The site on FliJ, a bacterial flagellar protein, posed a problem of mixed chemistry. Its helices presented aliphatic and aromatic side chains among polar groups and charges of both signs, so a partner had to cover greasy surface while accommodating groups that are costly to take out of water.

Target sequence: MSNVISLRAYKALKNSDSEILAYQAKILSLSKVELLEEMVRFQEERKVLGKLSPDLMEKGRHLFRALEETADSSELKILSRSYRRHLDYEIAAQKERNGQS

Starting minibinder, 92 residues: SKEVEEALKTAEKLLKELQEIEARGNASKEEREKLFKKIRKKLKKIIKVLQKEPSLTKENRLIVKFIALFEGQWDQIAETVLIHLIKILRQQ

In silico complex, binder last:
């Protein structure tokens, strides 16, 4: 039997895309300190959820790139880049678990 | 202030040890694990000292919180974490 995406699953994907676009716009307007506050909220959300969801991974990509670009010290730049690399690792690990055969 | 000075010396020593072991490139698995175990233990203490420090700027408080929330990844970013904490400690 073919795989059919449910209407509920399709709507969740569309809402997720809209949320990501709104998040991206928000991130572009934030100062360094506000981005750091958002980083704390990001980690609290990950901790509460207990996993790194696709929405959270995409939010993280925008957030830590913006932190890296806004950072005025090499240490904050490296820390932000390092967490983005951690996200890349998590994405690859989930992909391997889902697609490994 | 005295706790800050002790934390600074500890962080500086750990950074030197980390940089030396990574520069050699031939450290055994046991040697690396022993060093990272020490780093994790001392980082917890250093972070506690900084979390209680009333003179931290808002930005530095958020950075210390950032580092603390990433505890599970300290081994992967230990050098950067130590350098950052040293900078914050020196500002106190």
């Amino acid at each position: 039997m073919s795989n059919v995406i449910s209407l509920r699953a399709y709507k969740a994907l569309k809402n997720s895309d809209s949320e990501i676009l709104a998040y991206q716009a928000k991130i572009l307007s934030l100062s360094k300190v506000e981005l750091l506050e958002e980083m704390v909220r990001f980690q609290e959300e990950r901790k509460v959820l207990g996993k790194l969801s696709p929405d959270l991974m995409e939010k993280g990509r925008h957030l830590f790139r913006a932190l890296e670009e806004t950072a005025d010290s090499s240490e904050l730049k490296i820390l932000s880049r390092s967490y983005r690399r951690h996200l890349d690792y998590e994405i690859a690990a989930q992909k391997e678990r889902n697609g490994q055969s | 202030s005295k706790e800050v000075e002790e934390a600074l010396k500890t962080a500086e020593k750990l950074l030197k040890e980390l940089q030396e072991i990574e520069a050699r490139g031939n450290a055994s698995k046991e040697e690396r694990e022993k060093l990272f175990k020490k780093i994790r233990k001392k980082l917890k203490k250093i972070i506690k000292v900084l979390q209680k420090e009333p003179s931290l700027t808002k930005e530095n408080r958020l950075i210390v919180k950032f580092i603390a929330l990433f505890e599970g990844q300290w081994d992967q970013i230990a050098e950067t974490v130590l350098i950052h904490l040293i900078k914050i400690l020196r500002q106190q």

All structures and effects on binding described here were computed, and none was measured in a laboratory. Each round compared a variant with the reference, the best design up to that point.

## Round 1: E59D/K87R

For the E59D/K87R variant, predicted binding deteriorated sharply. In the starting binder, Glu59 formed a salt bridge with target Lys32, and Lys87 another with target Glu75. Both replacements preserved charge, yet the variant could not be placed reliably on FliJ, leaving no contacts to explain the loss.

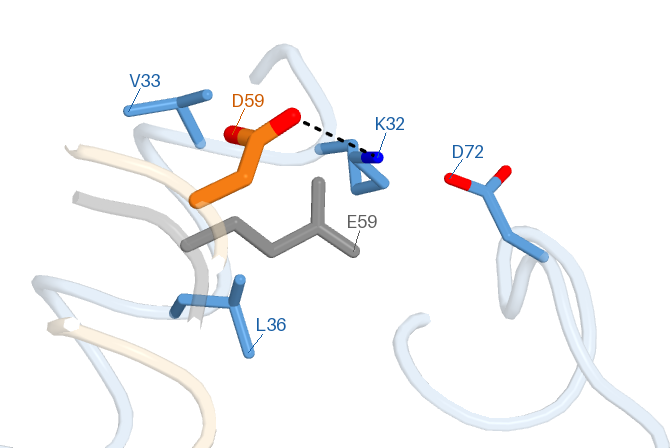
E59D near target Lys32 and Asp72, with the old side chain gray, the new one orange and target residues blue. Dashes in these pictures mark polar contacts in a single prediction; the text goes by what most predictions agree on, which may be fewer bonds.

## Round 2: L62N

L62N gave a better predicted binder and became the reference. Binder Leu62 had rested against target Leu36 and Glu37, whereas asparagine touched target Val40. Binder residues 58 and 59 also lost some packing, so the contacts did not explain the gain.

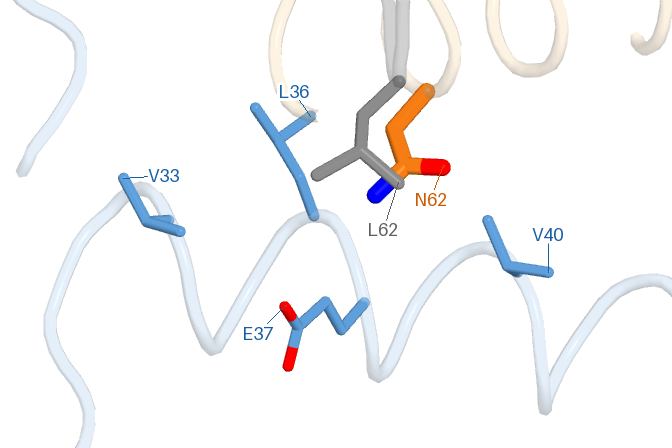
L62N beside target Leu36, Glu37 and Val40.

## Round 3: T80A

Of the reference and the T80A variant, the better predicted binder was the reference, by a wide margin. Binder Thr80, on helix 4, had touched target Glu75, Ile78 and Leu79, while alanine reached only Ile78. The lost coverage may have outweighed a new hydrogen bond from binder Gln73 to target His86.

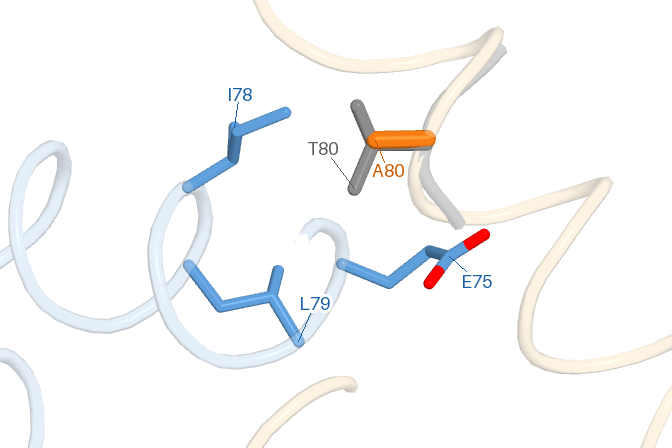
T80A beside target Glu75, Ile78 and Leu79.

## Round 4: E59D/L69V

With E59D/L69V, modelled binding fell steeply, and no dependable bound arrangement emerged. The replacements shortened two helix 3 side chains: Glu59, paired with target Lys32, and Leu69, which lay against target Gln43 and Tyr83. E59D had now appeared in two large losses, but never alone.

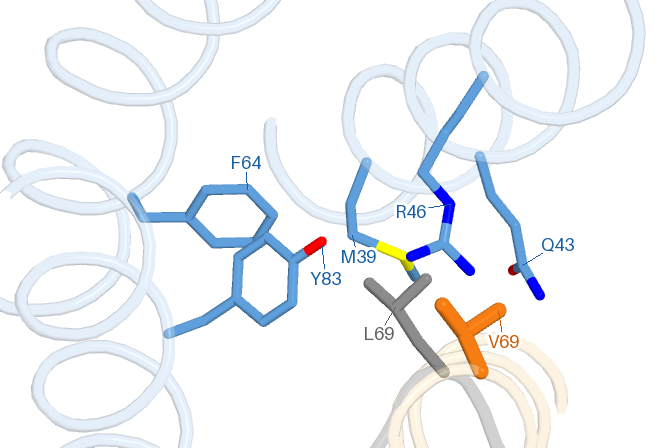
L69V laid onto the earlier design's pose, near target Met39, Gln43 and Tyr83.

## Round 5: N62L/F70T

N62L/F70T was predicted to bind better, and both replacements were carried forward. The restored Leu62 again met target Leu36 and Glu37. Binder Phe70 had contacted target Leu79, Ser82 and Tyr83; the smaller threonine touched target Gln43 and hydrogen-bonded to Tyr83. The binder shifted, and its Lys65 gained a salt bridge to target Glu44. Less bulk at position 70 may have let helix 3 settle differently, though neither replacement could be credited alone.

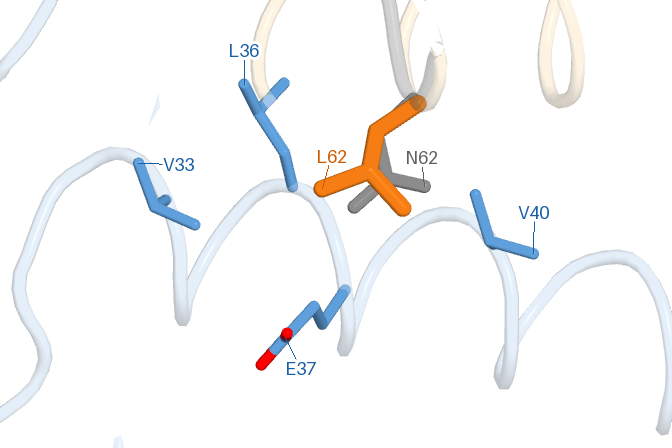
N62L among target Val33, Leu36, Glu37 and Val40.

## Round 6: Q73Y/T80H

Between the reference and Q73Y/T80H, the prediction favored the reference. In the binder's loop, Tyr73 kept glutamine's contacts with target Tyr83 and His86 and added hydrogen bonds to target Arg46 and Glu90. Binder His80 touched target Ile78 and Leu79 but lacked threonine's hydrogen bond to Ser82. The extra bonds evidently did not offset the cost of the pair.

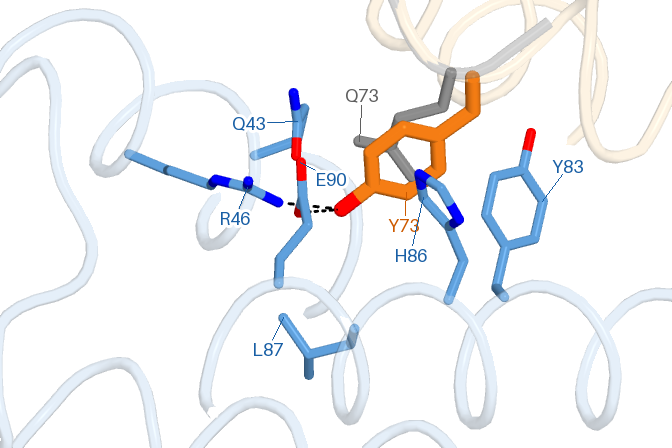
Q73Y near target Arg46, Tyr83, His86 and Glu90.

## Round 7: E59K/N60D

For E59K/N60D, computed binding improved, making this variant the reference. Binder Glu59 had paired with target Lys32 but also sat near the like-charged Asp72. Lysine formed a salt bridge with that aspartate and lay along target Val33 and Leu36. Turning repulsion into attraction was a plausible cause, although N60D was not tested separately; neither residue at binder position 60 made a lasting target contact. Farther away, binder Gln76 gained a hydrogen bond to target His86, while binder Lys87 lost its salt bridge.

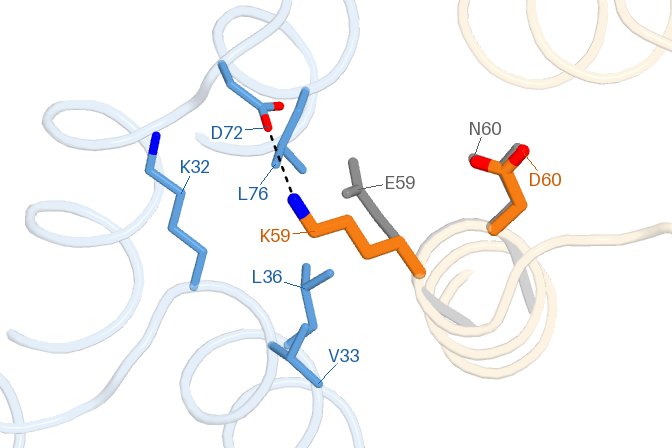
E59K/N60D with target Lys32, Val33, Leu36 and Asp72.

## Round 8: T70S/H84M

T70S/H84M was a neutral change in the prediction and was not kept. Binder Ser70, lacking threonine's methyl group, only grazed target Gln43 and Tyr83. On helix 4, Met84 covered target Glu75, Leu76 and Leu79 as histidine had, suggesting that the ring was not essential there.

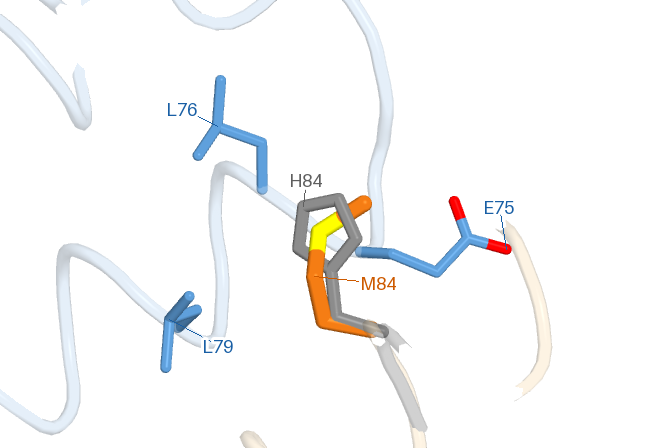
H84M against target Glu75, Leu76 and Leu79.

## Round 9: T80A

Of the current reference and its T80A variant, neither was predicted to bind better, so Thr80 stayed. Alanine gave up the hydrogen bond to target Ser82 but still reached both Ile78 and Leu79. In round 3 it had lost Leu79, which may explain why the same replacement was costly in that earlier pose.

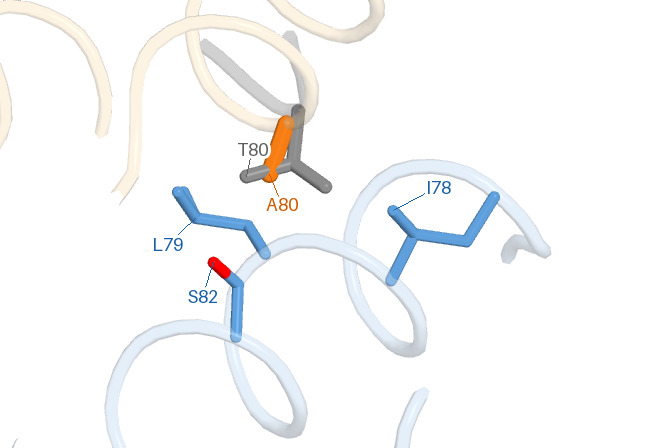
T80A beside target Ile78, Leu79 and Ser82.

## Round 10: T70M/H84M

For T70M/H84M, expected binding weakened greatly. Binder Met84 again preserved histidine's contacts, but Met70 left target Gln43 for Leu79, Ser82 and Tyr83, the patch once occupied by binder Phe70. Binder residues 59, 62 and 66 each lost packing. Since this variant differed from that of round 8 only at position 70, the longer side chain there was the likely cause.

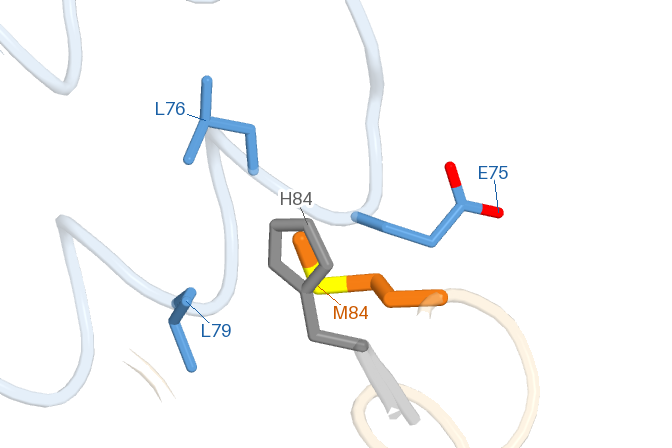
H84M with target Glu75, Leu76 and Leu79.

## Round 11: L62R

L62R made a far worse predicted binder. Leucine had fitted against target Leu36, Glu37 and Val40, whereas arginine paired with target Asp72 in a shifted pose. Binder Lys59 lost that partner and turned to target Glu75. The new charge apparently drew helix 3 away from its hydrophobic footing.

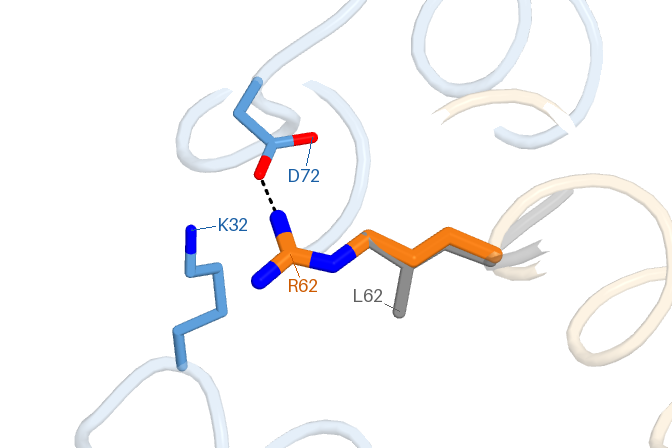
L62R with target Lys32 and Asp72, the old binder laid onto the new pose.

## Round 12: L69F

Between the reference and L69F, the stronger modelled binder was the reference. Binder Leu69 had contacted target Gln43 and Glu44, with a backbone hydrogen bond to Gln43. Phenylalanine reached target Phe42, Arg46, Phe64 and Tyr83, but the binder moved and its Lys65 lost the bridge to target Glu44. Accommodating the ring seemed to cost more than the aromatic contacts returned.

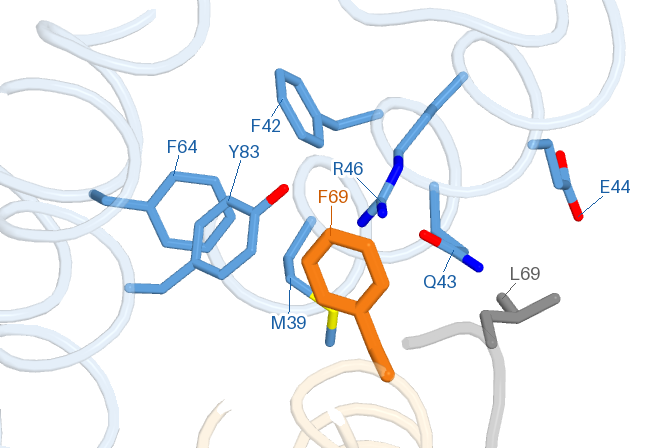
L69F among target Phe42, Gln43, Arg46, Phe64 and Tyr83.

## Round 13: L69A/Q73E

With L69A/Q73E, predicted binding dropped heavily. Binder Ala69 retained only packing against target Gln43. Binder Glu73 exchanged glutamine's hydrogen bond to that residue for a salt bridge with target Arg46 and hydrogen bonds to Tyr83 and His86. Either the loss of leucine's bulk or the cost of partly burying a carboxylate could have been responsible.

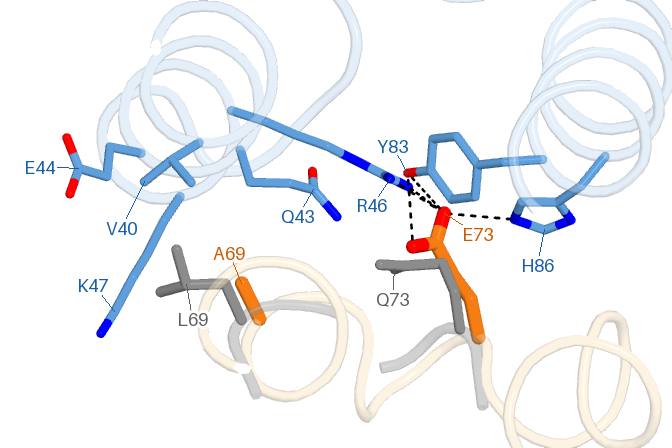
L69A/Q73E near target Gln43, Glu44, Arg46, Tyr83 and His86.

## Round 14: I67Y

I67Y came out as a weaker binder in the computation. Both side chains touched target Leu79, but with tyrosine, binder Thr70 and Ile77 lost contact with target Tyr83, and Ile77 also left target Ser82. The larger ring may have wedged these surfaces apart.

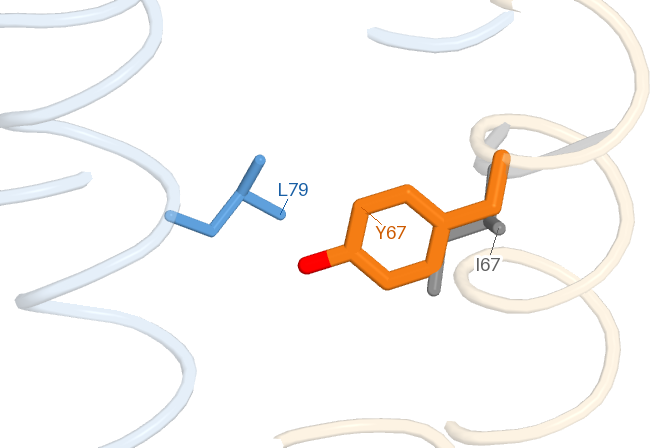
I67Y beside target Leu79.

## Round 15: L69E

Of the reference and L69E, the reference was expected to bind far better. Glutamate formed salt bridges with target Arg46 and Lys47, but the backbone hydrogen bond to target Gln43 disappeared, as did the bridge from binder Lys65 to target Glu44. Binder residues 59 and 62 also lost packing. The ion pairs were apparently a poor substitute for leucine's fit.

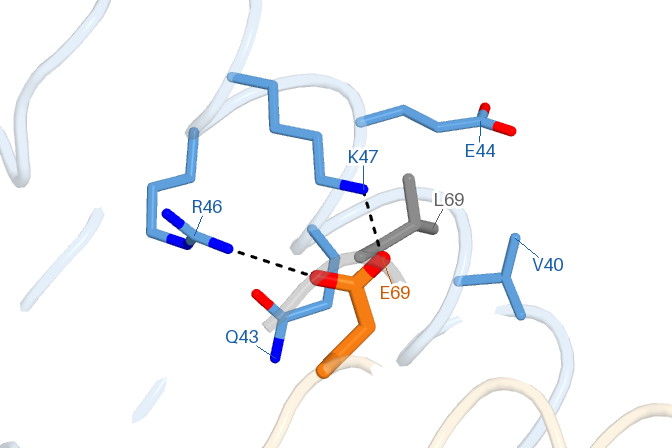
L69E near target Gln43, Glu44, Arg46 and Lys47.

## Round 16: K65F/T70H

For K65F/T70H, modelled binding deteriorated severely. Binder Phe65 lay against target Met39 and Val40 but could not replace lysine's salt bridge to Glu44, and binder His70 kept target Tyr83 while losing Gln43. The pose shifted, separating binder Lys59 from target Asp72. Either new ring could have caused the displacement.

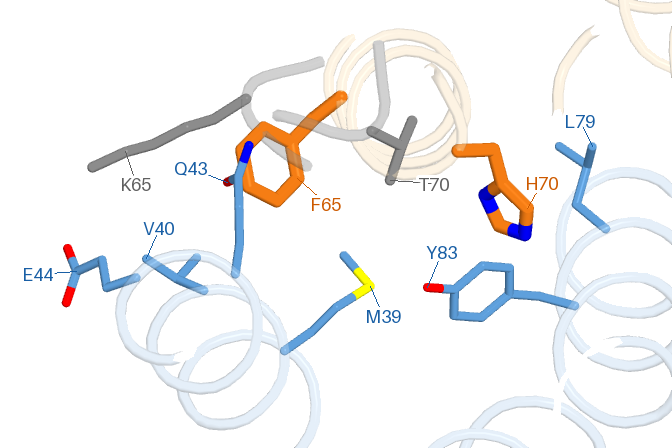
K65F/T70H with target Met39, Val40, Gln43, Glu44 and Tyr83.

## The final design and what FliJ favors

The best design came from round 7. It differed from the start by E59K/N60D/F70T and was predicted to bind far better, with a confidently modelled interface.

Final sequence: SKEVEEALKTAEKLLKELQEIEARGNASKEEREKLFKKIRKKLKKIIKVLQKEPSLTKKDRLIVKFIALTEGQWDQIAETVLIHLIKILRQQ

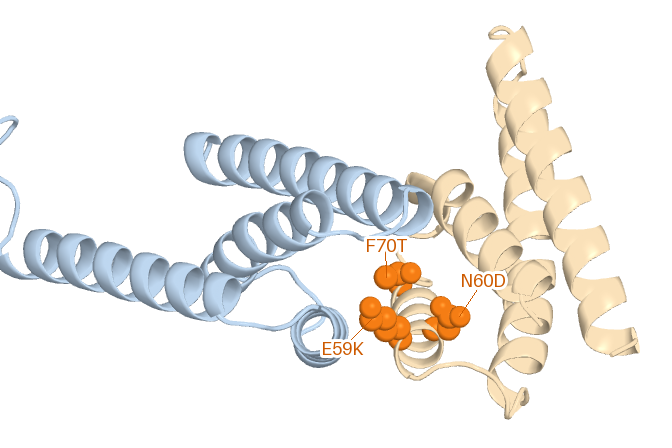
The final complex, with FliJ pale blue, the binder pale orange and the side chains that differ from the start as orange spheres.

The predictions favor a hydrophobic stripe along binder helix 3: Leu62 against target Leu36 and Val40, Phe66 against target Met39, Phe64, Leu79 and Tyr83, Ile67 against target Leu79, and Leu69 against target Gln43. Beside it, binder lysines 58, 59 and 65 pair with target Glu37, Asp72 and Glu44, respectively. The case for Lys58 and Phe66 rests on contacts alone, since neither was varied.

Binder position 70 appears to suit a small side chain such as threonine, while Gln73 and Gln76 provide polar contacts around target Gln43 and His86. On helix 4, covering the target from Glu75 to Leu79 seems to matter more than exact identity: alanine at 80 was tolerated in the final background, as was methionine at 84 alongside Ser70.

The predictions argue against bulky residues at binder positions 67 and 70, arginine at 62, and an aromatic or acidic residue at 69. New salt bridges and hydrogen bonds often accompanied worse predicted binding, so each is best judged by whether the rest of the interface stays in place.